Side-chain swaps in a minibinder directed at a CopG family protein

The target is a ribbon-helix-helix protein of the CopG family from Clostridiaceae.

Target sequence: MKKENGIWTLVTPTCHAALFDIAKGRKTPATKIVLNIIYNKMPEQLEDDYTFSTDGAKKIVITLNDKEYERITELVQKENVKPSKFLRMVIYTYLKQGGYIE

Starting sequence of the 94-residue minibinder: SSEESSEESLYANGASNAVVTDEEKERAFEDNVEDILESPLFRALIRSGKALAVADEVFAMLSPSSQRRLQRFRERHGLSDETVAGINIIKLFA

The predicted pose of the binder on its target:
Amino acid sequence: MKKENGIWTLVTPTCHAALFDIAKGRKTPATKIVLNIIYNKMPEQLEDDYTFSTDGAKKIVITLNDKEYERITELVQKENVKPSKFLRMVIYTYLKQGGYIE
Amino acid sequence: SSEESSEESLYANGASNAVVTDEEKERAFEDNVEDILESPLFRALIRSGKALAVADEVFAMLSPSSQRRLQRFRERHGLSDETVAGINIIKLFA
């Protein structure tokens, strides 16, 4: 099983910092934090941040095995958004609802 | 100071902090604007007829890079001044 799939997104510096603080505190790579959110803590309704700005935006890349890619692709299709926007909304919504960001 | 530790670097790893290209930012900007244009909030704002009243003010509140991306986007898509004002209001205040 050598084939790996990649999905990426851009997030605000604030979201990036909050996510990586969680990763540091849990001693777990940020990519695994995001996968755990999608698999086990998926927000019931994803929120769109219309105020999202690309100024200072940071990239998050998630490497996926075939099963993870298939599941995330199904979720992306269900939300009817591009993969990058799906990831951004998941990260944003989780952090906001959890009180990690405003 | 010391490198706070290799441990911190591992969790912030370079793959998660990969370089962001201008093209990637441009695409994300366009996606955000397209989402705004399709939103009920945008439709309600345009229906109100009030977006143009603050058009210059809200444009000036954008960063220089956002102003340039918006100008390229509106030129490419032929957007009206009212549509652009509506986009900017939502980006700043929604």

All structures and effects on binding described here are inferred by computation rather than observed in experiments.

The first round makes two swaps in the binder, N13Y and A28M. N13 lies in a loop with no stable target contact, while A28, in helix 1, grazes target L10, F52 and T54. In the prediction, the pair seems to hurt binding badly. No reliable bound arrangement emerges, and the starting design remains the parent sequence. Methionine may be too large for the space around A28, although the tyrosine could also be responsible.

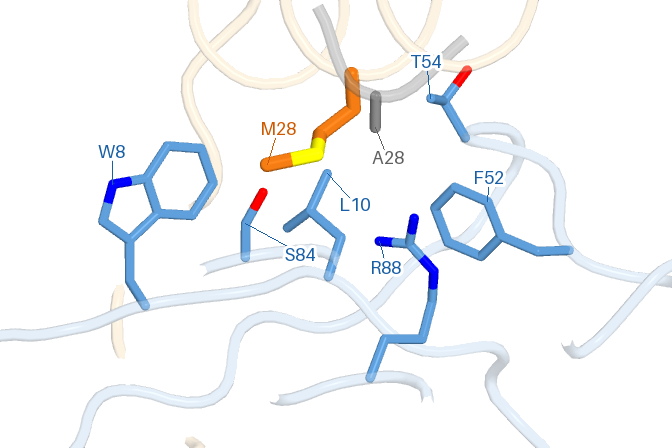
Binder swap A28M near target L10, F52 and T54, with the old side chain in gray, the new one in orange and target residues in blue. Only one of the repeated predictions is pictured each time, with dashes for its possible hydrogen bonds; the text counts only contacts that most of the models share.

The second round combines E24F and R69H. Binder E24, in helix 1, rests against target W8 and forms a salt bridge with target K59, while binder R69, in helix 4, brushes target T54. Under these swaps, predicted binding is much worse, and the variant cannot be placed with confidence. Phenylalanine cannot pair with a lysine through opposite charge, which is a plausible cause, but R69H may contribute.

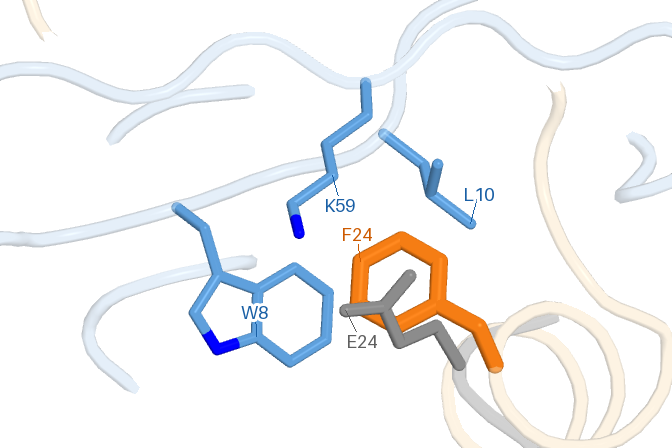
Binder swap E24F beside target W8, L10 and K59.

The third round changes two binder loop residues, with E8Q and A12M. E8 only skims target K24, and A12 has no lasting partner. The swaps leave the modelled complex about as stable as before. Neither new side chain settles against the target, which probably explains the indifference, and neither is kept.

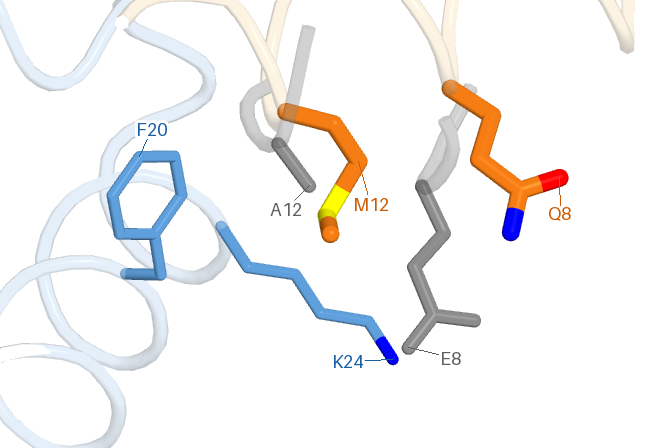
Binder swaps E8Q and A12M, with target F20 and K24.

In the fourth round the binder is altered by A12D and A94I. A12 is free of steady contact, and A94, the last residue of the chain, lightly meets target Y50 and T51. The predicted grip is thereby greatly loosened, with no dependable pose. A branched side chain might crowd target Y50, but such sparse contacts do not identify the cause.

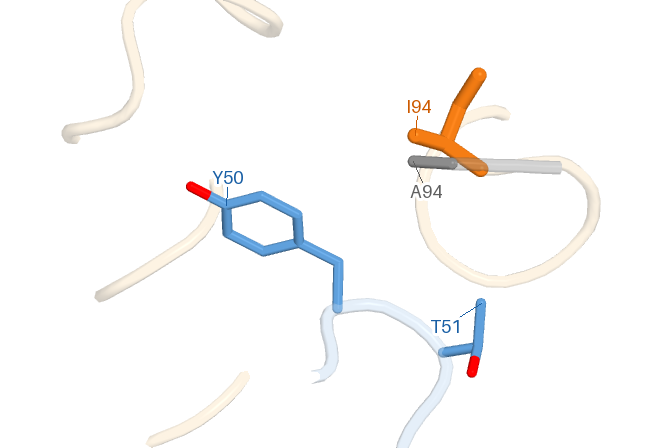
Binder swap A94I next to target Y50 and T51.

The fifth round introduces Y11H and F29Y. Binder loop residue Y11 lies against target A23, K24, K27, T28 and P29 and hydrogen bonds to the K27 backbone; binder F29, in helix 1, grazes target T54. Upon these swaps, the complex is predicted to form about as readily. H11 merely brushes target T63, and Y29 still grazes T54. Elsewhere, binder N32 gains a hydrogen bond to the target D49 backbone and contact with F52, and binder R69 bonds to target T54. Either these gains offset the loss or the Y11 patch contributes little. The parent sequence stands.

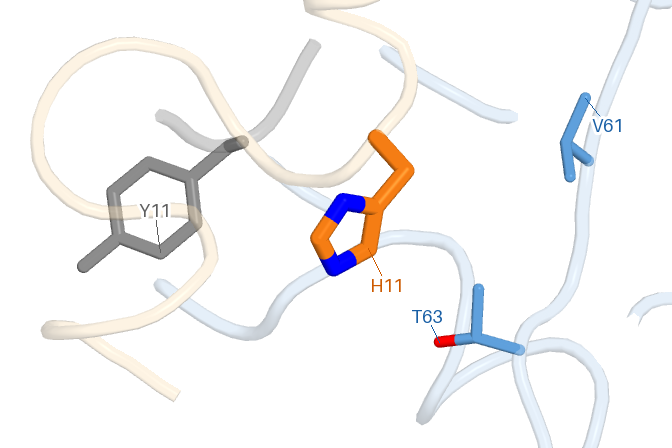
Binder swap Y11H near target V61 and T63, with the old binder superimposed on the new pose.

The sixth round pairs N17E with A94Q. Binder N17 is a loop residue without a regular partner, and A94 sits at the edge of target Y50 and T51. The variant shows far poorer predicted binding and adopts no trustworthy pose. Both larger replacements for A94 thus accompany a steep decline, which suggests limited room, although neither is tested alone.

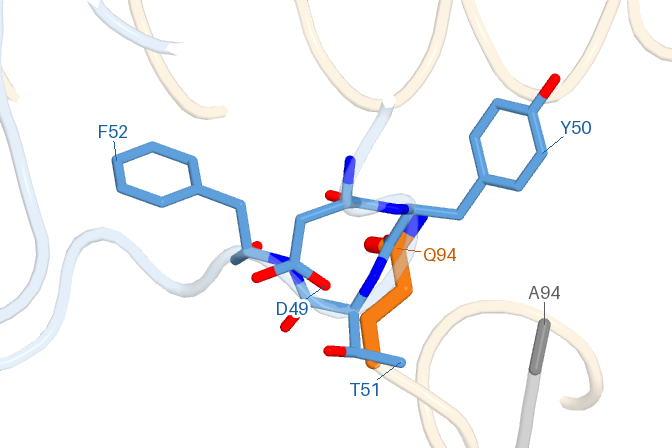
Binder swap A94Q, overlaid on the parent pose near target D49, Y50, T51 and F52.

The seventh round makes S16A and R69D. Binder S16, in a loop, leans on target F20, and R69 has marginal contact with target T54. The combination seems to hurt binding in the calculation, and the binder's placement becomes uncertain. Reversing the charge at position 69 is the more drastic chemical change, but the contacts do not settle which swap matters.

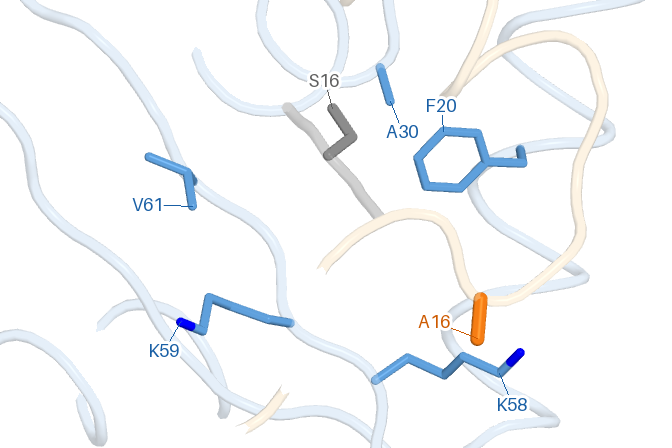
Binder swap S16A, overlaid on the parent pose near target F20, K58, K59 and V61.

The eighth round tests S16H alone, again replacing the binder serine that lies against target F20. Under this swap, predicted binding is essentially unaffected. H16 holds no steady contact, while binder N32 gains a hydrogen bond to the target D49 backbone. The contact with F20 therefore appears dispensable. The starting design is still the parent sequence.

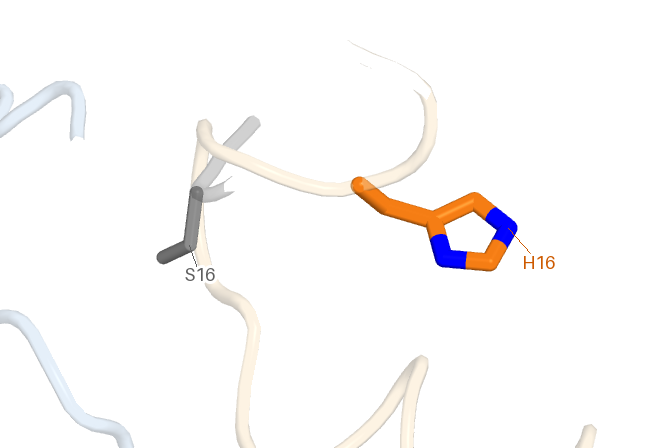
Binder swap S16H, with the old binder superimposed on the new pose and no target residue near enough to draw.

The ninth round brings R27E and S66D. Binder R27, in helix 1, holds its positive charge close to that of target K82, and binder S66, in helix 4, skims target S53 and D55. The outcome is a large predicted stabilization of the complex, and the variant becomes the parent sequence.

E27 now lies against target W8 and K82 and hydrogen bonds to target S84. D66 hydrogen bonds to target S53 and T54, despite the like charge of nearby D55. Along helix 1, binder A28 settles onto target F52, and binder D31 gains contact with target K85 and a salt bridge to R88. Removing a repulsion probably lets the helix sit closer to this basic patch, while the aspartate may secure helix 4. The share due to each swap is unknown.

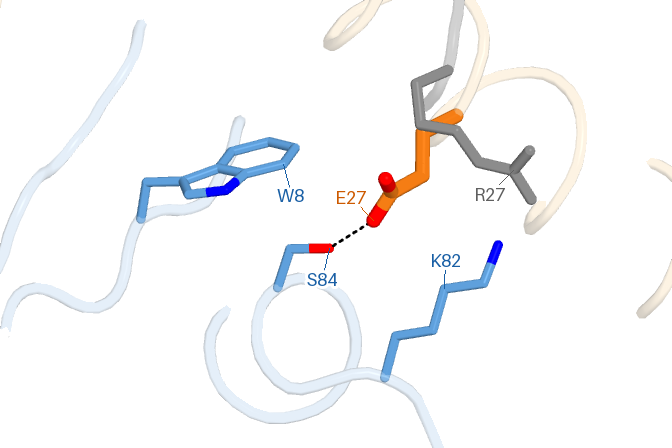
Binder swap R27E among target W8, K82 and S84.

In the tenth round the new parent sequence is altered by D35S. Binder D35, in helix 1, touches target Y50 and forms a salt bridge with K85, but it also lies near the target's acidic D48. The modelled grip is thereby tightened, and the swap is carried forward. S35 hydrogen bonds to target D48 and K85 and fits against D48 and Y50, and the binder D31 backbone gains a bond to K85. A small hydroxyl side chain can both donate and accept hydrogen bonds, so it likely suits a site between opposite charges better than a carboxylate does.

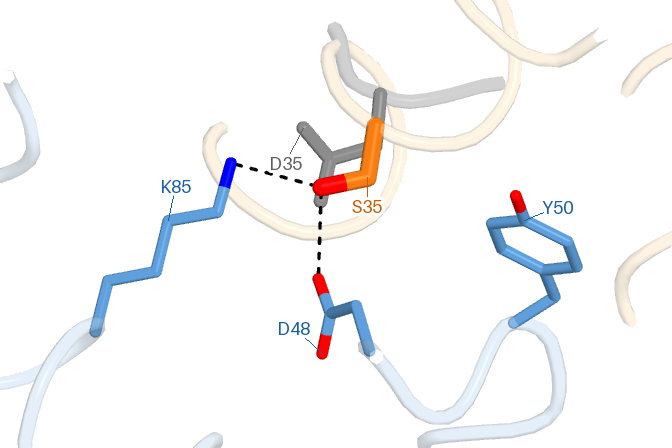
Binder swap D35S among target D48, Y50 and K85.

The eleventh round applies S35T and I36Y to helix 1. Binder S35 links target D48 and K85, and both it and I36 rest on target Y50. Upon these swaps, the complex is expected to form far less readily. T35 keeps its packing and the bond to K85 but loses the bond to D48, and Y36 only grazes target Y50 and F52. Binder N32 and K91 also lose their hydrogen bonds to the target backbone at D49, Y50 and F52. Added bulk at either position may push the binder off this loop.

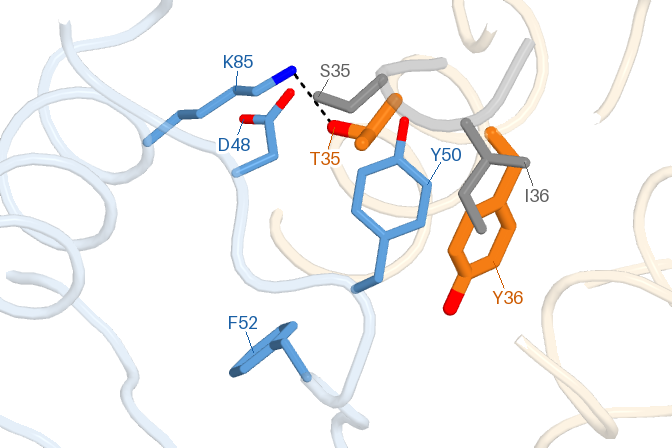
Binder swaps S35T and I36Y, with target D48, Y50, F52 and K85.

The twelfth round combines E24R and D66E. Binder E24 contacts target W8 and pairs with K59, while binder D66 hydrogen bonds to target S53 and T54. This variant shows much poorer computed binding, with no credible bound arrangement. Arginine would be expected to repel K59, consistent with the earlier decline when E24 loses its charge, though the longer acid at position 66 might also misplace its hydrogen bonds.

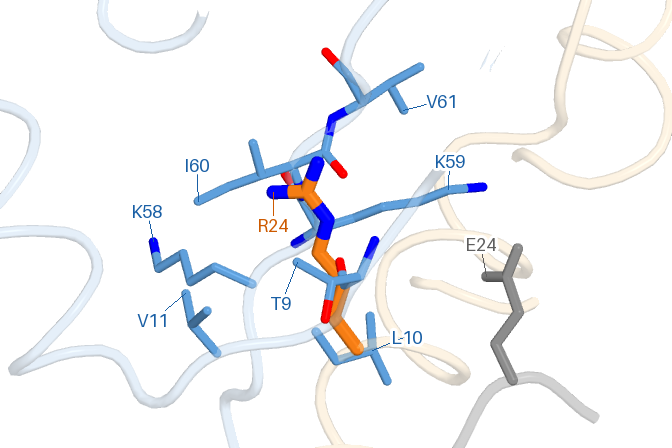
Binder swap E24R, overlaid on the parent pose near target L10, K58, K59 and V61.

The thirteenth round makes A18L and E23A. Binder loop residue A18 just reaches target K59, and E23, in helix 1, has no persistent contact. These swaps seem not to matter for predicted binding and are not retained. L18 does lie against target K59 and V61, so extra packing from this loop apparently adds little.

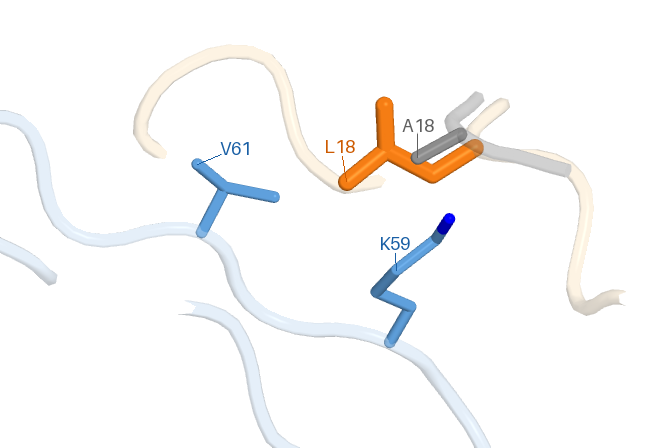
Binder swap A18L beside target K59 and V61.

The fourteenth round repeats E23A, at that unengaged position, together with V19K. In the parent sequence, binder loop residue V19 makes only glancing contact with target K59. Under this pair, modelled binding is about the same, and the parent sequence is unchanged. K19 hydrogen bonds to K59 through its own backbone, an interaction that needs no particular side chain and seems to bring no net benefit.

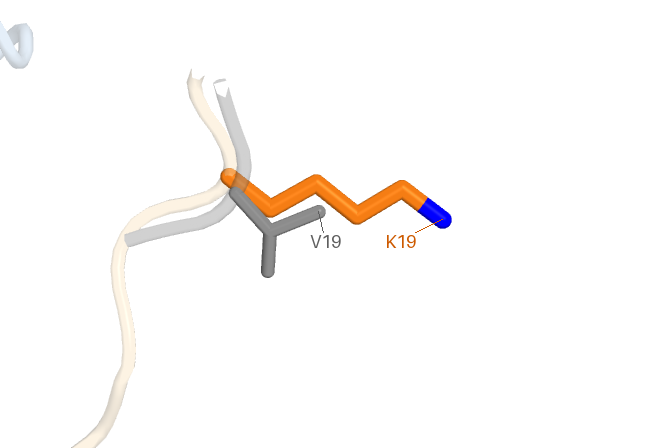
Binder swap V19K, with no target residue near enough to draw.

The fifteenth round places K25R and N32D in helix 1. Binder K25 rests on target T54, and binder N32 contacts target F52 and hydrogen bonds to the backbone of D49 and Y50. The swaps strongly destabilize the predicted complex. R25 keeps the T54 contact and adds a bond to its backbone. D32 instead forms salt bridges with target K85 and R88, while binder D31 loses its bond to K85 and bridge to R88 and gains contact with K82. Binder E27 loses its bond to target S84. Aspartate lacks the hydrogen bond donor of asparagine and may compete for its neighbour's partners, making N32D the likelier, though unproven, cause.

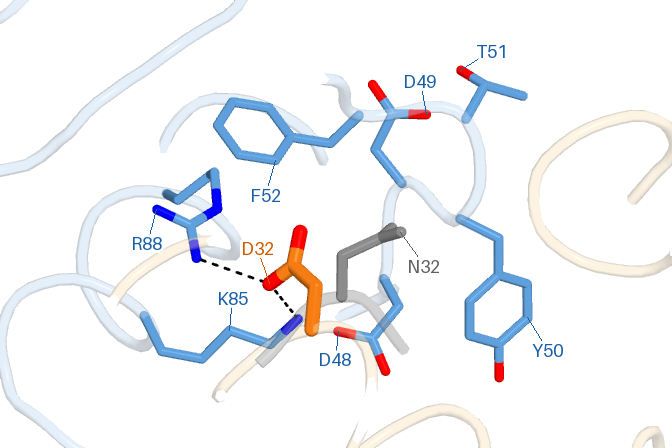
Binder swap N32D among target D49, Y50, F52, K85 and R88.

In the sixteenth round the binder is altered by S16G and E24D. S16 has no stable contact in this parent sequence, and E24 touches target W8 and forms the salt bridge with K59. The predicted grip is kept much as it was, and neither swap is adopted. G16 remains unengaged, while D24 lies against target W8 and L10 and preserves the bridge. Charge thus seems more important than length at position 24.

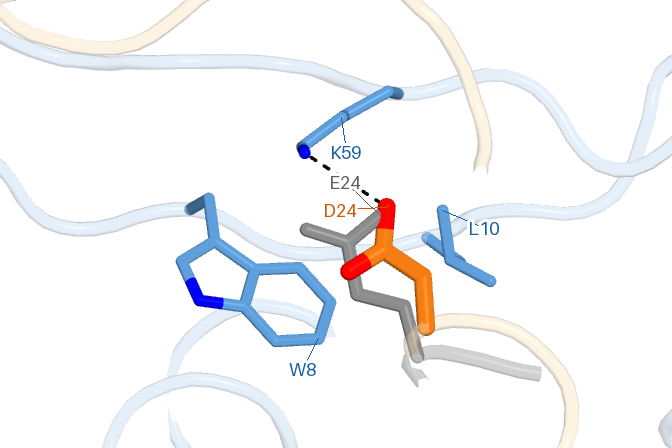
Binder swap E24D beside target W8, L10 and K59.

The seventeenth round introduces L41F and K91I. Binder L41, in helix 2, has no regular target partner, and K91, in helix 5, hydrogen bonds to the target F52 backbone. Upon these swaps, the complex is predicted to form less readily. F41 reaches target Y50, but I91 only brushes Y50 and T51. Binder N32 shifts its packing from target F52 to Y50, binder D31 loses its bond to target K85 and bridge to R88, and binder R69 gains a bond to target T54. Isoleucine cannot replace the lysine's hydrogen bond, which may explain the decline, although F41 could also displace the binder.

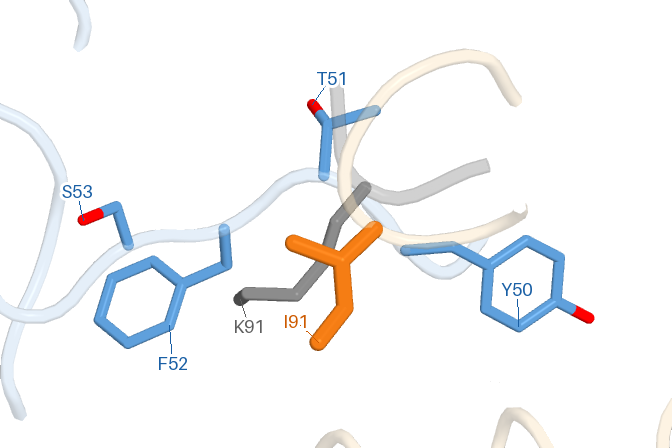
Binder swap K91I near target Y50, T51, F52 and S53.

The best design overall is the parent sequence from the tenth round, carrying R27E, D35S and S66D. It is predicted to bind far better than the starting design, and its interface is modelled with confidence.

Final sequence: SSEESSEESLYANGASNAVVTDEEKEEAFEDNVESILESPLFRALIRSGKALAVADEVFAMLSPSDQRRLQRFRERHGLSDETVAGINIIKLFA

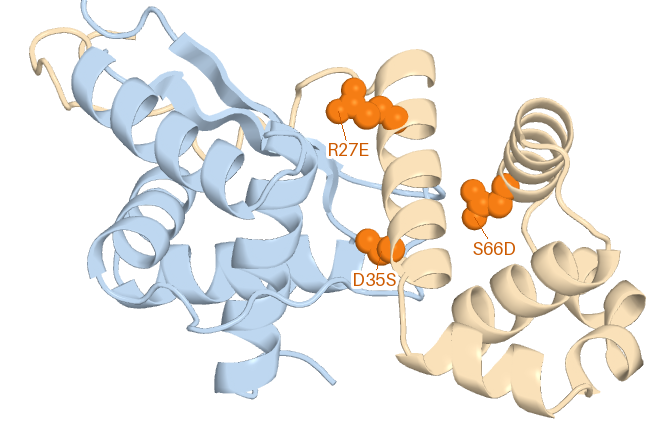
The whole final complex, with the target in pale blue, the binder in pale orange and the side chains changed from the start as orange spheres.

The predictions favor an interface carried by binder helix 1, with acidic side chains facing the target's basic residues. Position 24 accepts glutamate or aspartate opposite target K59, E27 sits by target W8, K82 and S84, and D31 pairs with target K82 and R88. Further along the helix, neutral polar side chains are preferred: asparagine at 32 for the backbone of target D49 and Y50, and serine at 35 between target D48 and K85. That serine is the only improvement isolated by a single swap.

Around this core, the favored design sets binder I36, S39, I90 and A94 against target Y50, binder A28 against target F52, and binder V20 against target L10 and K59. Hydrogen bonds join binder S63 and D66 to the target stretch from S53 to D55, and binder K91 to the target F52 backbone. With the caution that paired swaps require, the predictions argue against positive charge at binder positions 24 and 27, acids at 32 and 35, added bulk at 28, 35, 36 and 94, and loss of the donor at 91. None of the swaps tried in the binder's N-terminal loop improves predicted binding, even where it adds contact.